User: The target is a bacterial DUF4186 domain-containing protein: MRNLDTLFAVLAKSTFRAGFQLNARDLAYLQEKGLAQVLTHAEDFVQKRLAPAVIENEGKQTPMRGHPVFVAQHATACCCRGCLQQWHAIPQGRELTLDEQAYVVVVLERWLQTYVK

The starting nanobody, numbered sequentially rather than by an antibody scheme, is: EVQLVESGGGVVQPGGSLRLSCAASGFPFEYRPMSWVRQAPGKGPEWVSSINPFGTIILYADSVKGRFTISRDNSKNTLYLQMNSLRPEDTALYYCARDRRYSGFGGGGGYYDHSSQGTLVTVSS

Backbone model:
Amino acid sequence: MRNLDTLFAVLAKSTFRAGFQLNARDLAYLQEKGLAQVLTHAEDFVQKRLAPAVIENEGKQTPMRGHPVFVAQHATACCCRGCLQQWHAIPQGRELTLDEQAYVVVVLERWLQTYVK
Amino acid sequence: EVQLVESGGGVVQPGGSLRLSCAASGFPFEYRPMSWVRQAPGKGPEWVSSINPFGTIILYADSVKGRFTISRDNSKNTLYLQMNSLRPEDTALYYCARDRRYSGFGGGGGYYDHSSQGTLVTVSS
């Protein structure tokens, strides 16, 4: 798990990661539902798609579109277990702890809150 | 082991003020949304206020808006509730709660995975 200021400074240097932005549809969804409700969706996605020790679609755990959380996951390198290991120092090969799941959600929150007033 | 220990309760006259503190240990406090909940004698729990990890999303129950201020200091692992202009109907056991999910945030009827034992606030003349 990383210091968030250090993490976001490194992410800003990645052309690939810095290129992810909410489109008009995802922004409208976030505005309609509110950030708190969208973060409950994020907790469910992290628990179901990232937390298991064994994941059938490894490397493809997160859709590229269809929800603002998915965009946030790609933008912050929280989209697969390989990315969590490389960018967040969270080892593959075991279930995510509850603290690690909370950490991932707080990373997503920091990225998403830049779209909300 | 996760611990939430609150303090600052007491007896105060109507119009008075109290500041509650909730000291957290045994978990990364800075990753967790937090809430204050109160329970009046013979009543069910009533959500009071919630604050996100960054202090940028804050919600209050309508009954306390403008009088209560929630805050947190992540460097001290401490949650606060400043209660001003207290009324007799604010009399309750006040406790802090850690949300397992954002579903309890803003009084959404969700689930808290840890709560403190509570500190009694009595507002009477």
């Amino acid at each position: 798990m990383r210091n968030l200021d250090t993490l976001f400074a490194v992410l800003a240097k990645s052309t690939f990661r810095a290129g992810f932005q909410l489109n008009a549809r995802d922004l409208a969804y976030l505005q309609e539902k509110g950030l708190a409700q969208v973060l409950t969706h994020a907790e469910d996605f992290v628990q179901k798609r990232l937390a298991p020790a064994v994941i059938e679609n490894e490397g493809k755990q997160t859709p590229m579109r269809g929800h603002p959380v998915f965009v946030a996951q790609h933008a912050t390198a929280c989209c697969c277990r390989g990315c969590l290991q490389q960018w967040h120092a969270i080892p593959q090969g075991r279930e995510l702890t509850l603290d690690e799941q909370a950490y991932v959600v707080v990373v997503l929150e920091r990225w998403l809150q830049t779209y909300v007033k | 082991e996760v611990q939430l220990v609150e303090s600052g309760g007491g007896v105060v006259q109507p119009g008075g003020s109290l500041r509650l503190s909730c000291a957290a240990s045994g978990f990364p406090f800075e990753y967790r949304p937090m809430s204050w909940v109160r329970q009046a004698p013979g009543k069910g729990p009533e959500w009071v206020s919630s604050i996100n990890p960054f202090g940028t999303i804050i919600l209050y129950a309508d009954s306390v808006k403008g009088r209560f201020t929630i805050s947190r200091d992540n460097s001290k692992n401490t949650l606060y509730l400043q209660m001003n202009s207290l009324r007799p109907e604010d009399t309750a056991l006040y406790y802090c709660a850690r949300d397992r999910r954002y579903s309890g945030f803003g009084g959404g009827g969700g689930y808290y995975d840890h709560s403190s034992q509570g500190t009694l606030v009595t507002v009477s003349s």

Advisor: All structures and binding outcomes here are predicted from modelled complexes, not measured.

User: What does P28N+Y31M+R101F do to the binder?

Advisor: Predicted affinity is lower, so the starting design remains the baseline. There, binder Pro28 rests on target Asp99, and binder Tyr31 covers target Met1, Ala102, Tyr103 and Val106. Binder Arg101 forms a salt bridge to target Asp44 and a hydrogen bond to target Gln47, neither of which a phenylalanine side chain can make. The mutant has no reliable placement, leaving its contacts unknown.

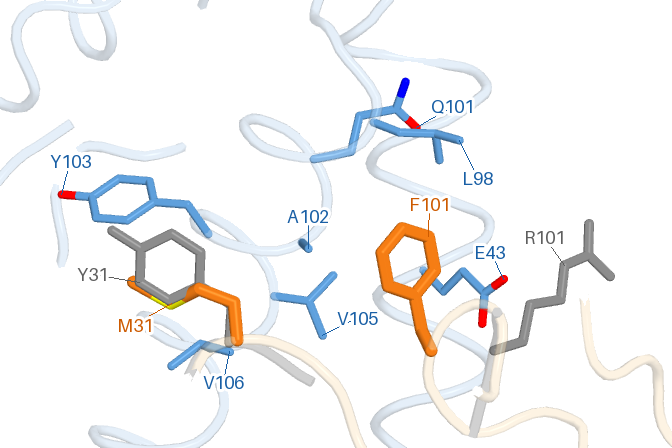
Y31M+R101F near target Glu43, Ala102 and Tyr103, with old side chains gray, new ones orange and target residues blue. Each close-up shows one of several predicted models, with close polar atoms joined by dashes; a bond that most other predictions lack is treated as absent in the text.

User: What about R32Y+F105Y?

Advisor: The modelled interface improves, and this becomes the baseline. Binder Arg32 only grazes target Ala102, whereas tyrosine packs against it and hydrogen-bonds to target Asp99. A ring tipped with a hydroxyl plausibly suits this small nonpolar patch beside an acid. Binder Tyr105 makes no consistent contact here, though its contribution cannot be separated.

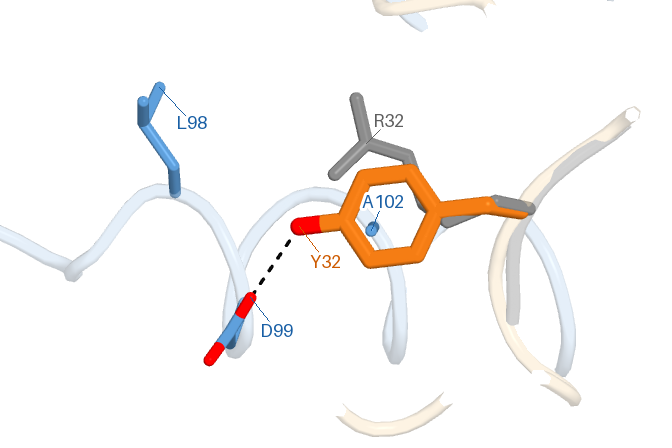
R32Y beside target Leu98, Asp99 and Ala102.

User: How does Y31W+P53K+R101Y fare?

Advisor: It is expected to reduce affinity sharply, and no dependable binding arrangement emerges. Tryptophan may crowd the patch around target Tyr103, lysine brings charge where binder Pro53 meets target Val106, and tyrosine cannot keep the salt bridge to target Asp44.

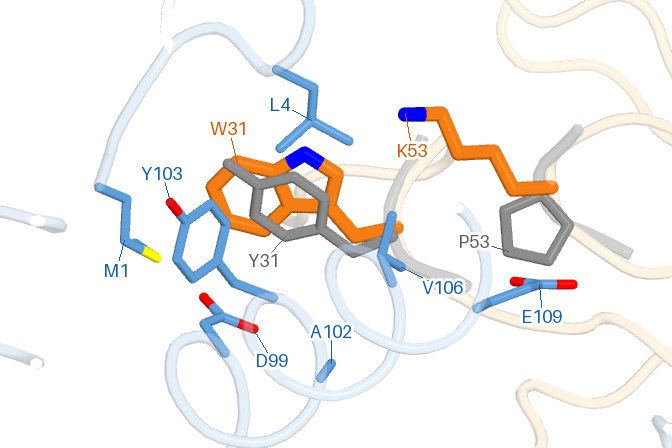
Y31W+P53K with target Met1, Tyr103 and Val106.

User: And R98W+S103G?

Advisor: The modelled interface deteriorates greatly. Both original residues lie at its fringe. Binder Trp98 finds no stable partner, while the backbone of binder Gly103 bonds to target Glu43. Binder Tyr105 displaces its neighbor Tyr102 from target Leu39 and Glu109, and binder Arg101 loses its salt bridge. Glycine's flexibility may let the loop rearrange unfavorably.

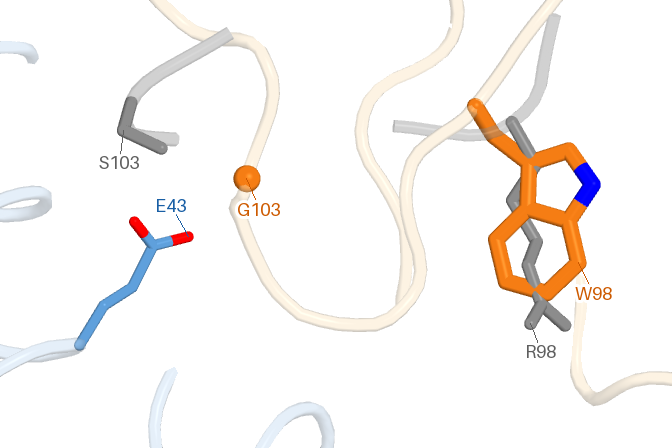
S103G+R98W and target Glu43, with the old binder laid onto the new pose.

User: What happens with P28K+R100W+R101N?

Advisor: Predicted affinity is far lower. Binder Lys28 still meets target Asp99, and binder Trp100 adds packing on target Glu43 and Leu98. However, the binder's short, neutral Asn101 loses arginine's links to target Asp44 and Gln47, which the extra packing apparently cannot replace.

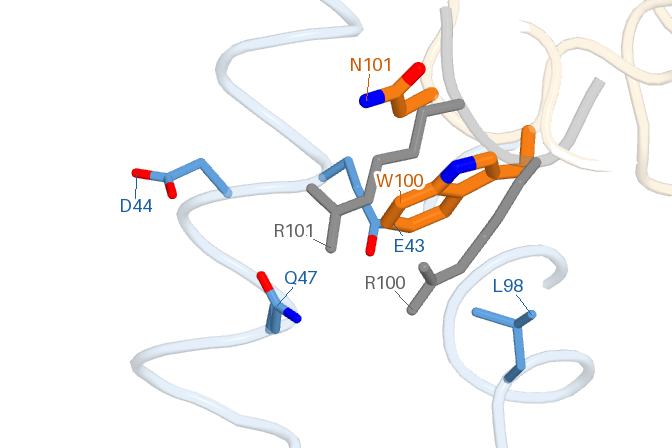
R101N+R100W among target Glu43, Asp44, Gln47 and Leu98.

User: What does P33Y+R101F+G108P give?

Advisor: The modelled interface deteriorates. Binder Tyr33 gains a hydrogen bond to target Glu109, but binder Tyr102 loses its own, suggesting a mere exchange of partners. Binder Phe101 gives up arginine's polar contacts and only brushes target Glu43. Binder position 108 stays unengaged.

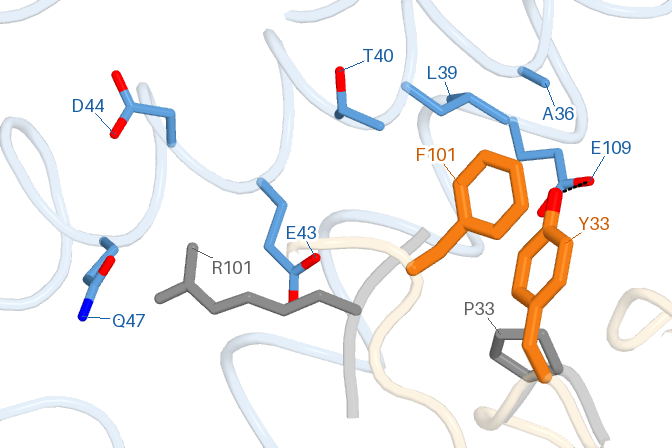
R101F+P33Y with target Glu43, Asp44, Gln47 and Glu109.

User: How about E30A+F54L+Y111N?

Advisor: This is expected to enhance affinity and becomes the baseline. Binder Leu54 keeps phenylalanine's packing on target Val106, Glu109 and Arg110 but no longer reaches target Leu4. Binder positions 30 and 111 make little or no contact before or after, so the contacts do not explain the gain. Removing a negative charge near an acidic surface might help.

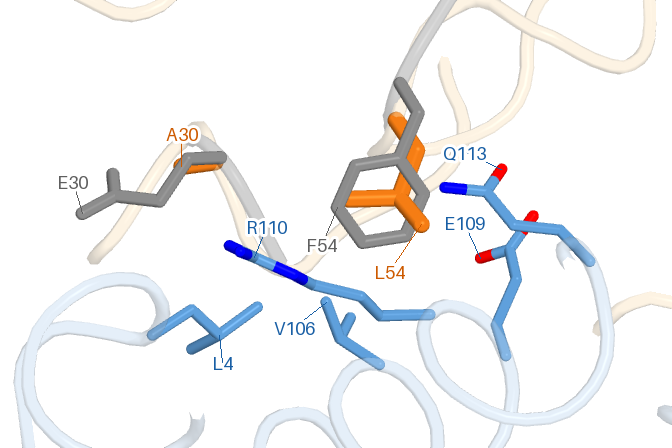
F54L+E30A near target Leu4, Val106, Glu109 and Arg110.

User: What follows from Y31R+N52R+Y102R?

Advisor: Predicted affinity is much lower, and the binder cannot be placed reliably. In the baseline, binder Asn52 and Tyr102 both hydrogen-bond to target Glu109, and both replaced tyrosines cover largely nonpolar patches. Three long, charged side chains may be too hard to accommodate, even near acids.

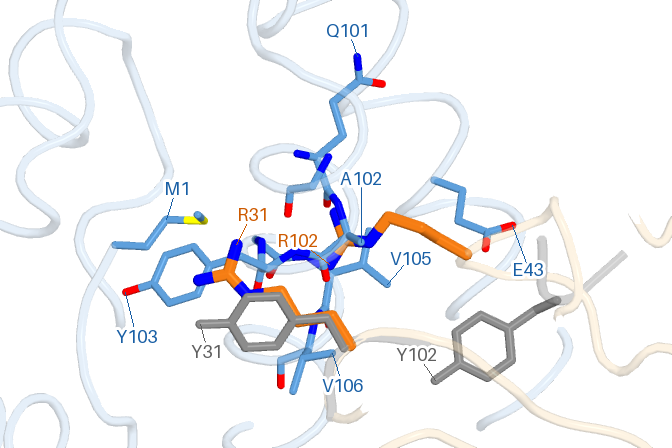
Y102R+Y31R laid onto the earlier design's pose, with target Glu43, Tyr103 and Val105.

User: And P28R+P53N?

Advisor: The modelled interface deteriorates severely, leaving no trustworthy arrangement. The binder's two prolines sit against target Asp99 and Val106, respectively. Proline also restrains the backbone, so replacing both may cost loop shape as well as fit.

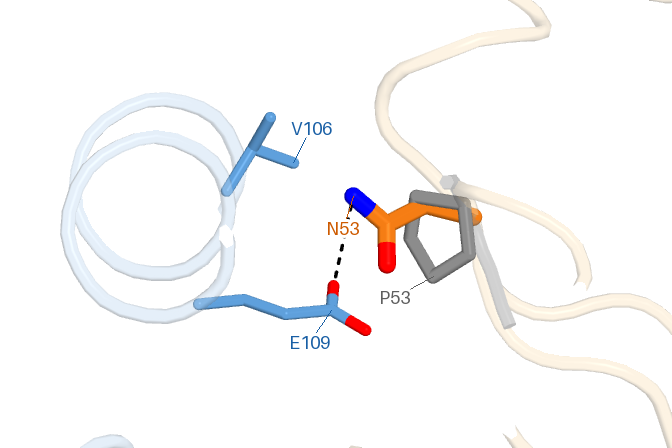
P53N beside target Val106 and Glu109.

User: What is predicted for Y32V+L54N+R98Y?

Advisor: Far lower predicted affinity, with no convincing complex. Valine cannot reproduce binder Tyr32's hydrogen bond to target Asp99, and polar asparagine probably suits target Val106 less than leucine does. Binder Arg98 only skims target Leu98, so the effect of replacing it is unclear.

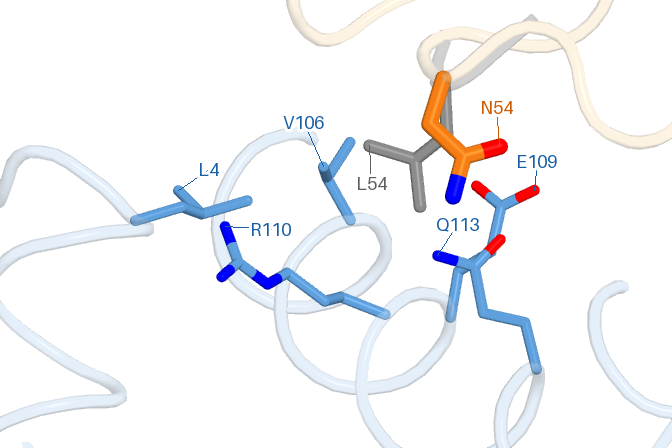
L54N laid onto the earlier design's pose, with target Val106, Glu109 and Arg110.

User: How does N52S+Y102R+S103A compare?

Advisor: Predicted affinity is higher, making this the baseline. Binder Ser52 keeps the hydrogen bond to target Glu109. Binder Arg102 retains a backbone bond to target Glu43 but loses tyrosine's packing and its bond to target Glu109, while binder Ala103 stays peripheral.

Binder Thr56 now bonds to target Glu109 and packs against it and target Leu35, perhaps because the smaller serine leaves room. Y102R also appears in the triple-arginine design, so that design's loss does not rule out arginine here.

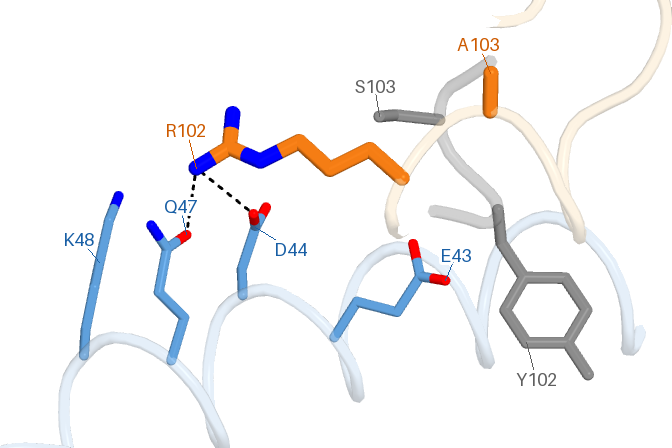
Y102R+S103A near target Glu43, Asp44 and Gln47, with the old binder laid onto the new pose.

User: What about S52N+L54F+R101L?

Advisor: These mutations are expected to reduce affinity. Binder Asn52 still bonds to target Glu109, binder Phe54 regains target Leu4, and binder Arg102 gains a salt bridge to target Glu43. Two losses may outweigh this. Binder Leu101 trades arginine's current contacts with target Gln47, Leu98 and Gln101 for packing on target Glu43, and binder Thr56 loses its bond to target Glu109.

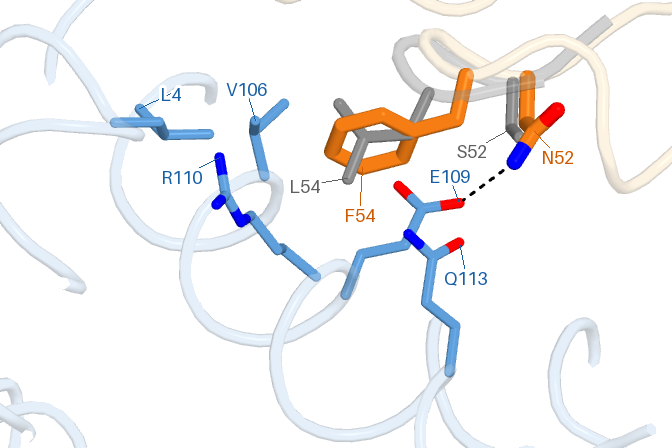
L54F+S52N with target Leu4, Val106 and Glu109.

User: What does P28N+T56D+R101L do?

Advisor: The modelled interface deteriorates, although binder Asn28 gains a hydrogen bond to target Asp99. Binder Asp56 still bonds to target Gln113, but puts a negative charge beside target Glu109, probably turning threonine's attraction into repulsion. Binder Leu101 touches target Ala102 and loses the bond to target Gln101.

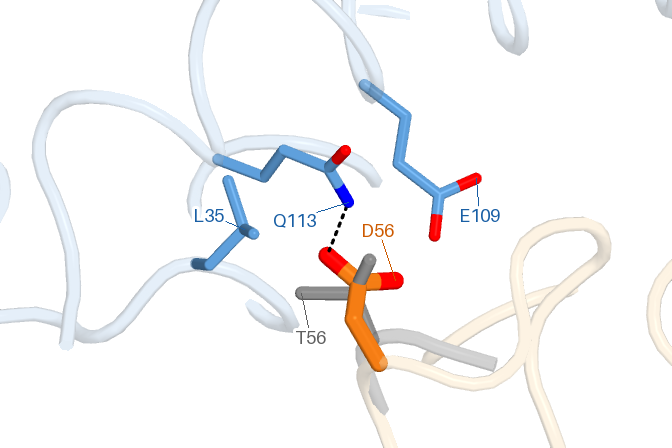
T56D among target Leu35, Glu109 and Gln113.

User: And Y31L+R102F+D113S?

Advisor: Predicted affinity is about the same, so the baseline stays. Binder Leu31 keeps target Tyr103 but loses target Met1 and Ala102. Binder Phe102 preserves the backbone bond and adds packing on target Leu39, Glu43, Val105 and Glu109, while binder Ser113 has no lasting contact. Gains and losses may cancel.

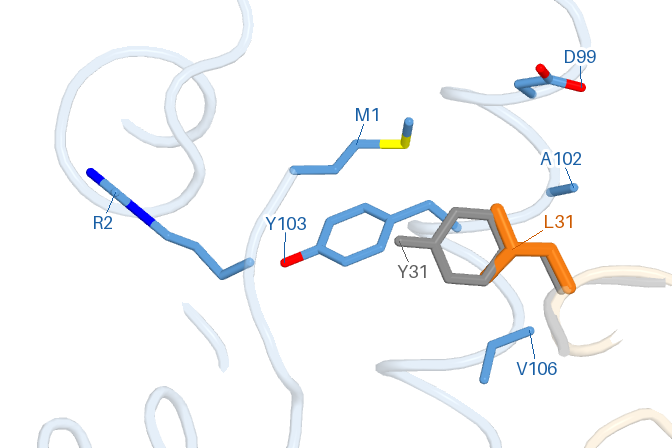
Y31L near target Met1, Ala102 and Tyr103.

User: How does Y31F+Y105F fare?

Advisor: The modelled interface holds roughly level, and the baseline is kept. Binder Phe31 covers the same residues as tyrosine, suggesting that this hydroxyl is dispensable. Binder Phe105 lets go of target Leu39, Glu43 and Val105, and binder Arg101 loses its hydrogen bond. Binder Arg102 may compensate by packing on target Leu39 and forming a salt bridge to target Glu43.

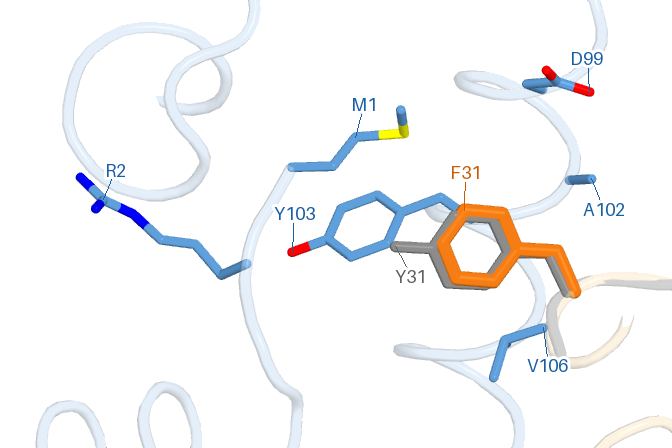
Y31F beside target Met1, Ala102 and Tyr103.

User: What happens with P28L+S52I+D113L?

Advisor: Predicted affinity is lower. Binder Ile52 touches target Glu109 but cannot donate serine's hydrogen bond, a plausible cost. Both new leucines keep their predecessors' contacts. Elsewhere, binder Tyr31 loses target Met1, and new polar contacts from binder Arg101 and the backbone of binder Leu54 apparently do not make up the difference.

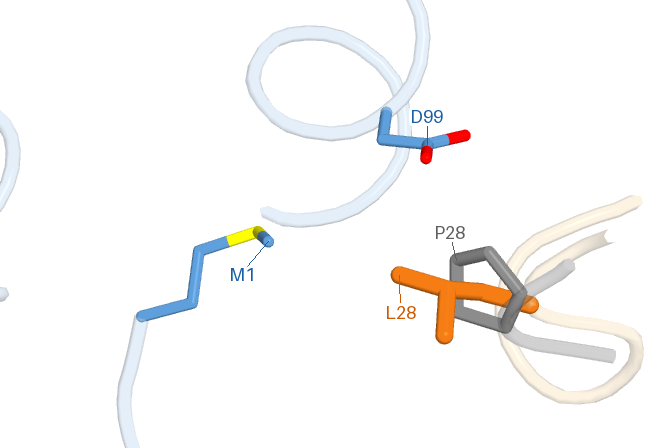
P28L with target Met1 and Asp99.

User: What about Y31K+L54F+I57L?

Advisor: It is expected to reduce affinity greatly, and the binder's placement becomes uncertain. Lysine replaces a ring lying on target Met1, Ala102 and Tyr103 with a flexible, charged chain, a likely mismatch. The other mutations are chemically milder but could disturb packing on target Val106, Leu35 and Ala36.

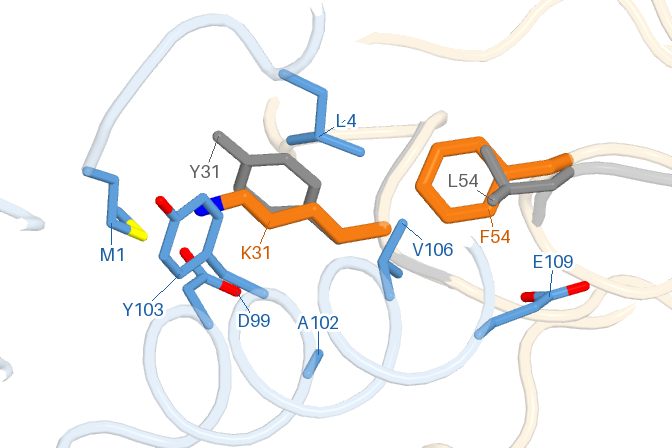
Y31K+L54F laid onto the earlier design's pose, with target Met1, Leu4, Tyr103 and Val106.

User: And L54F+R101S+R102K?

Advisor: The modelled interface deteriorates sharply, even though binder Phe54 reaches target Leu4. Binder Ser101 seems too short for arginine's contacts with target Gln47, Leu98 and Gln101. Binder Lys102 rests on target Thr40 without the backbone bond to target Glu43, and binder Thr56 loses its packing and its bond to target Gln113.

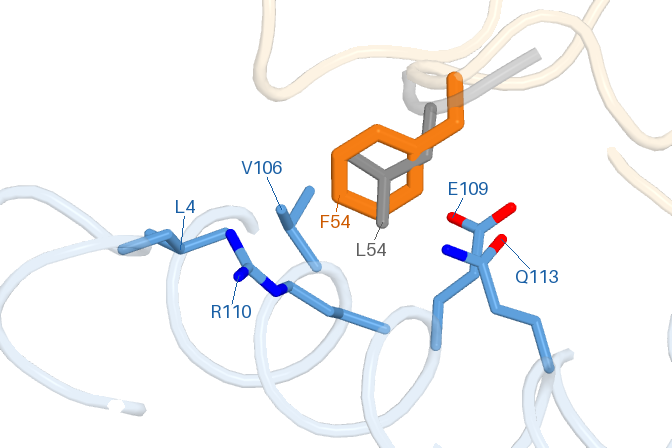
L54F among target Leu4, Val106, Glu109 and Arg110.

User: Which design is best overall?

Advisor: The one carrying E30A+R32Y+N52S+F54L+Y102R+S103A+F105Y+Y111N. Its predicted affinity is far higher than the starting design's, and its interface is modelled with confidence.

Its sequence is: EVQLVESGGGVVQPGGSLRLSCAASGFPFAYYPMSWVRQAPGKGPEWVSSISPLGTIILYADSVKGRFTISRDNSKNTLYLQMNSLRPEDTALYYCARDRRRAGYGGGGGNYDHSSQGTLVTVSS

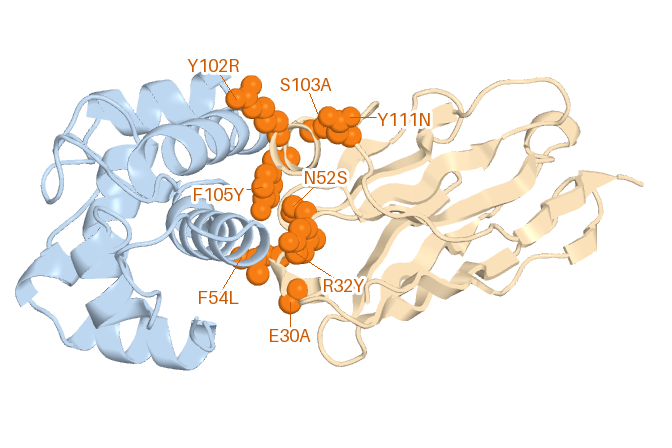
The whole final complex, with the target pale blue, the binder pale orange and side chains that differ from the start as orange spheres.

User: What does this target want from a binder?

Advisor: The predictions favor nonpolar packing along its helices, with hydrogen-bond donors facing its acids. Every design combines mutations, so individual preferences are inferences.

Binder position 31 suits tyrosine or phenylalanine against target Met1, Ala102 and Tyr103, with leucine tolerated in one combination. Binder position 32 suits tyrosine, which bonds to target Asp99. Small hydroxyl side chains, binder Ser52 and Thr56, serve target Glu109. Binder Pro53 and Leu54 cover target Val106, and binder Ile57 covers target Leu35 and Ala36.

In the binder's long loop, the predictions favor Arg101 reaching target Gln47, Leu98 and Gln101, and binder Tyr105 lying on target Leu39, Glu43 and Val105. Binder position 102 can be tyrosine, arginine or phenylalanine, each able to keep the backbone bond to target Glu43.

They argue against replacing binder Pro28, Pro53 or Arg101, since every design that does so has lower predicted affinity. They also disfavor charge at binder position 31, isoleucine or arginine at 52, asparagine at 54, glycine at 103 paired with tryptophan at 98, and an acid facing target Glu109.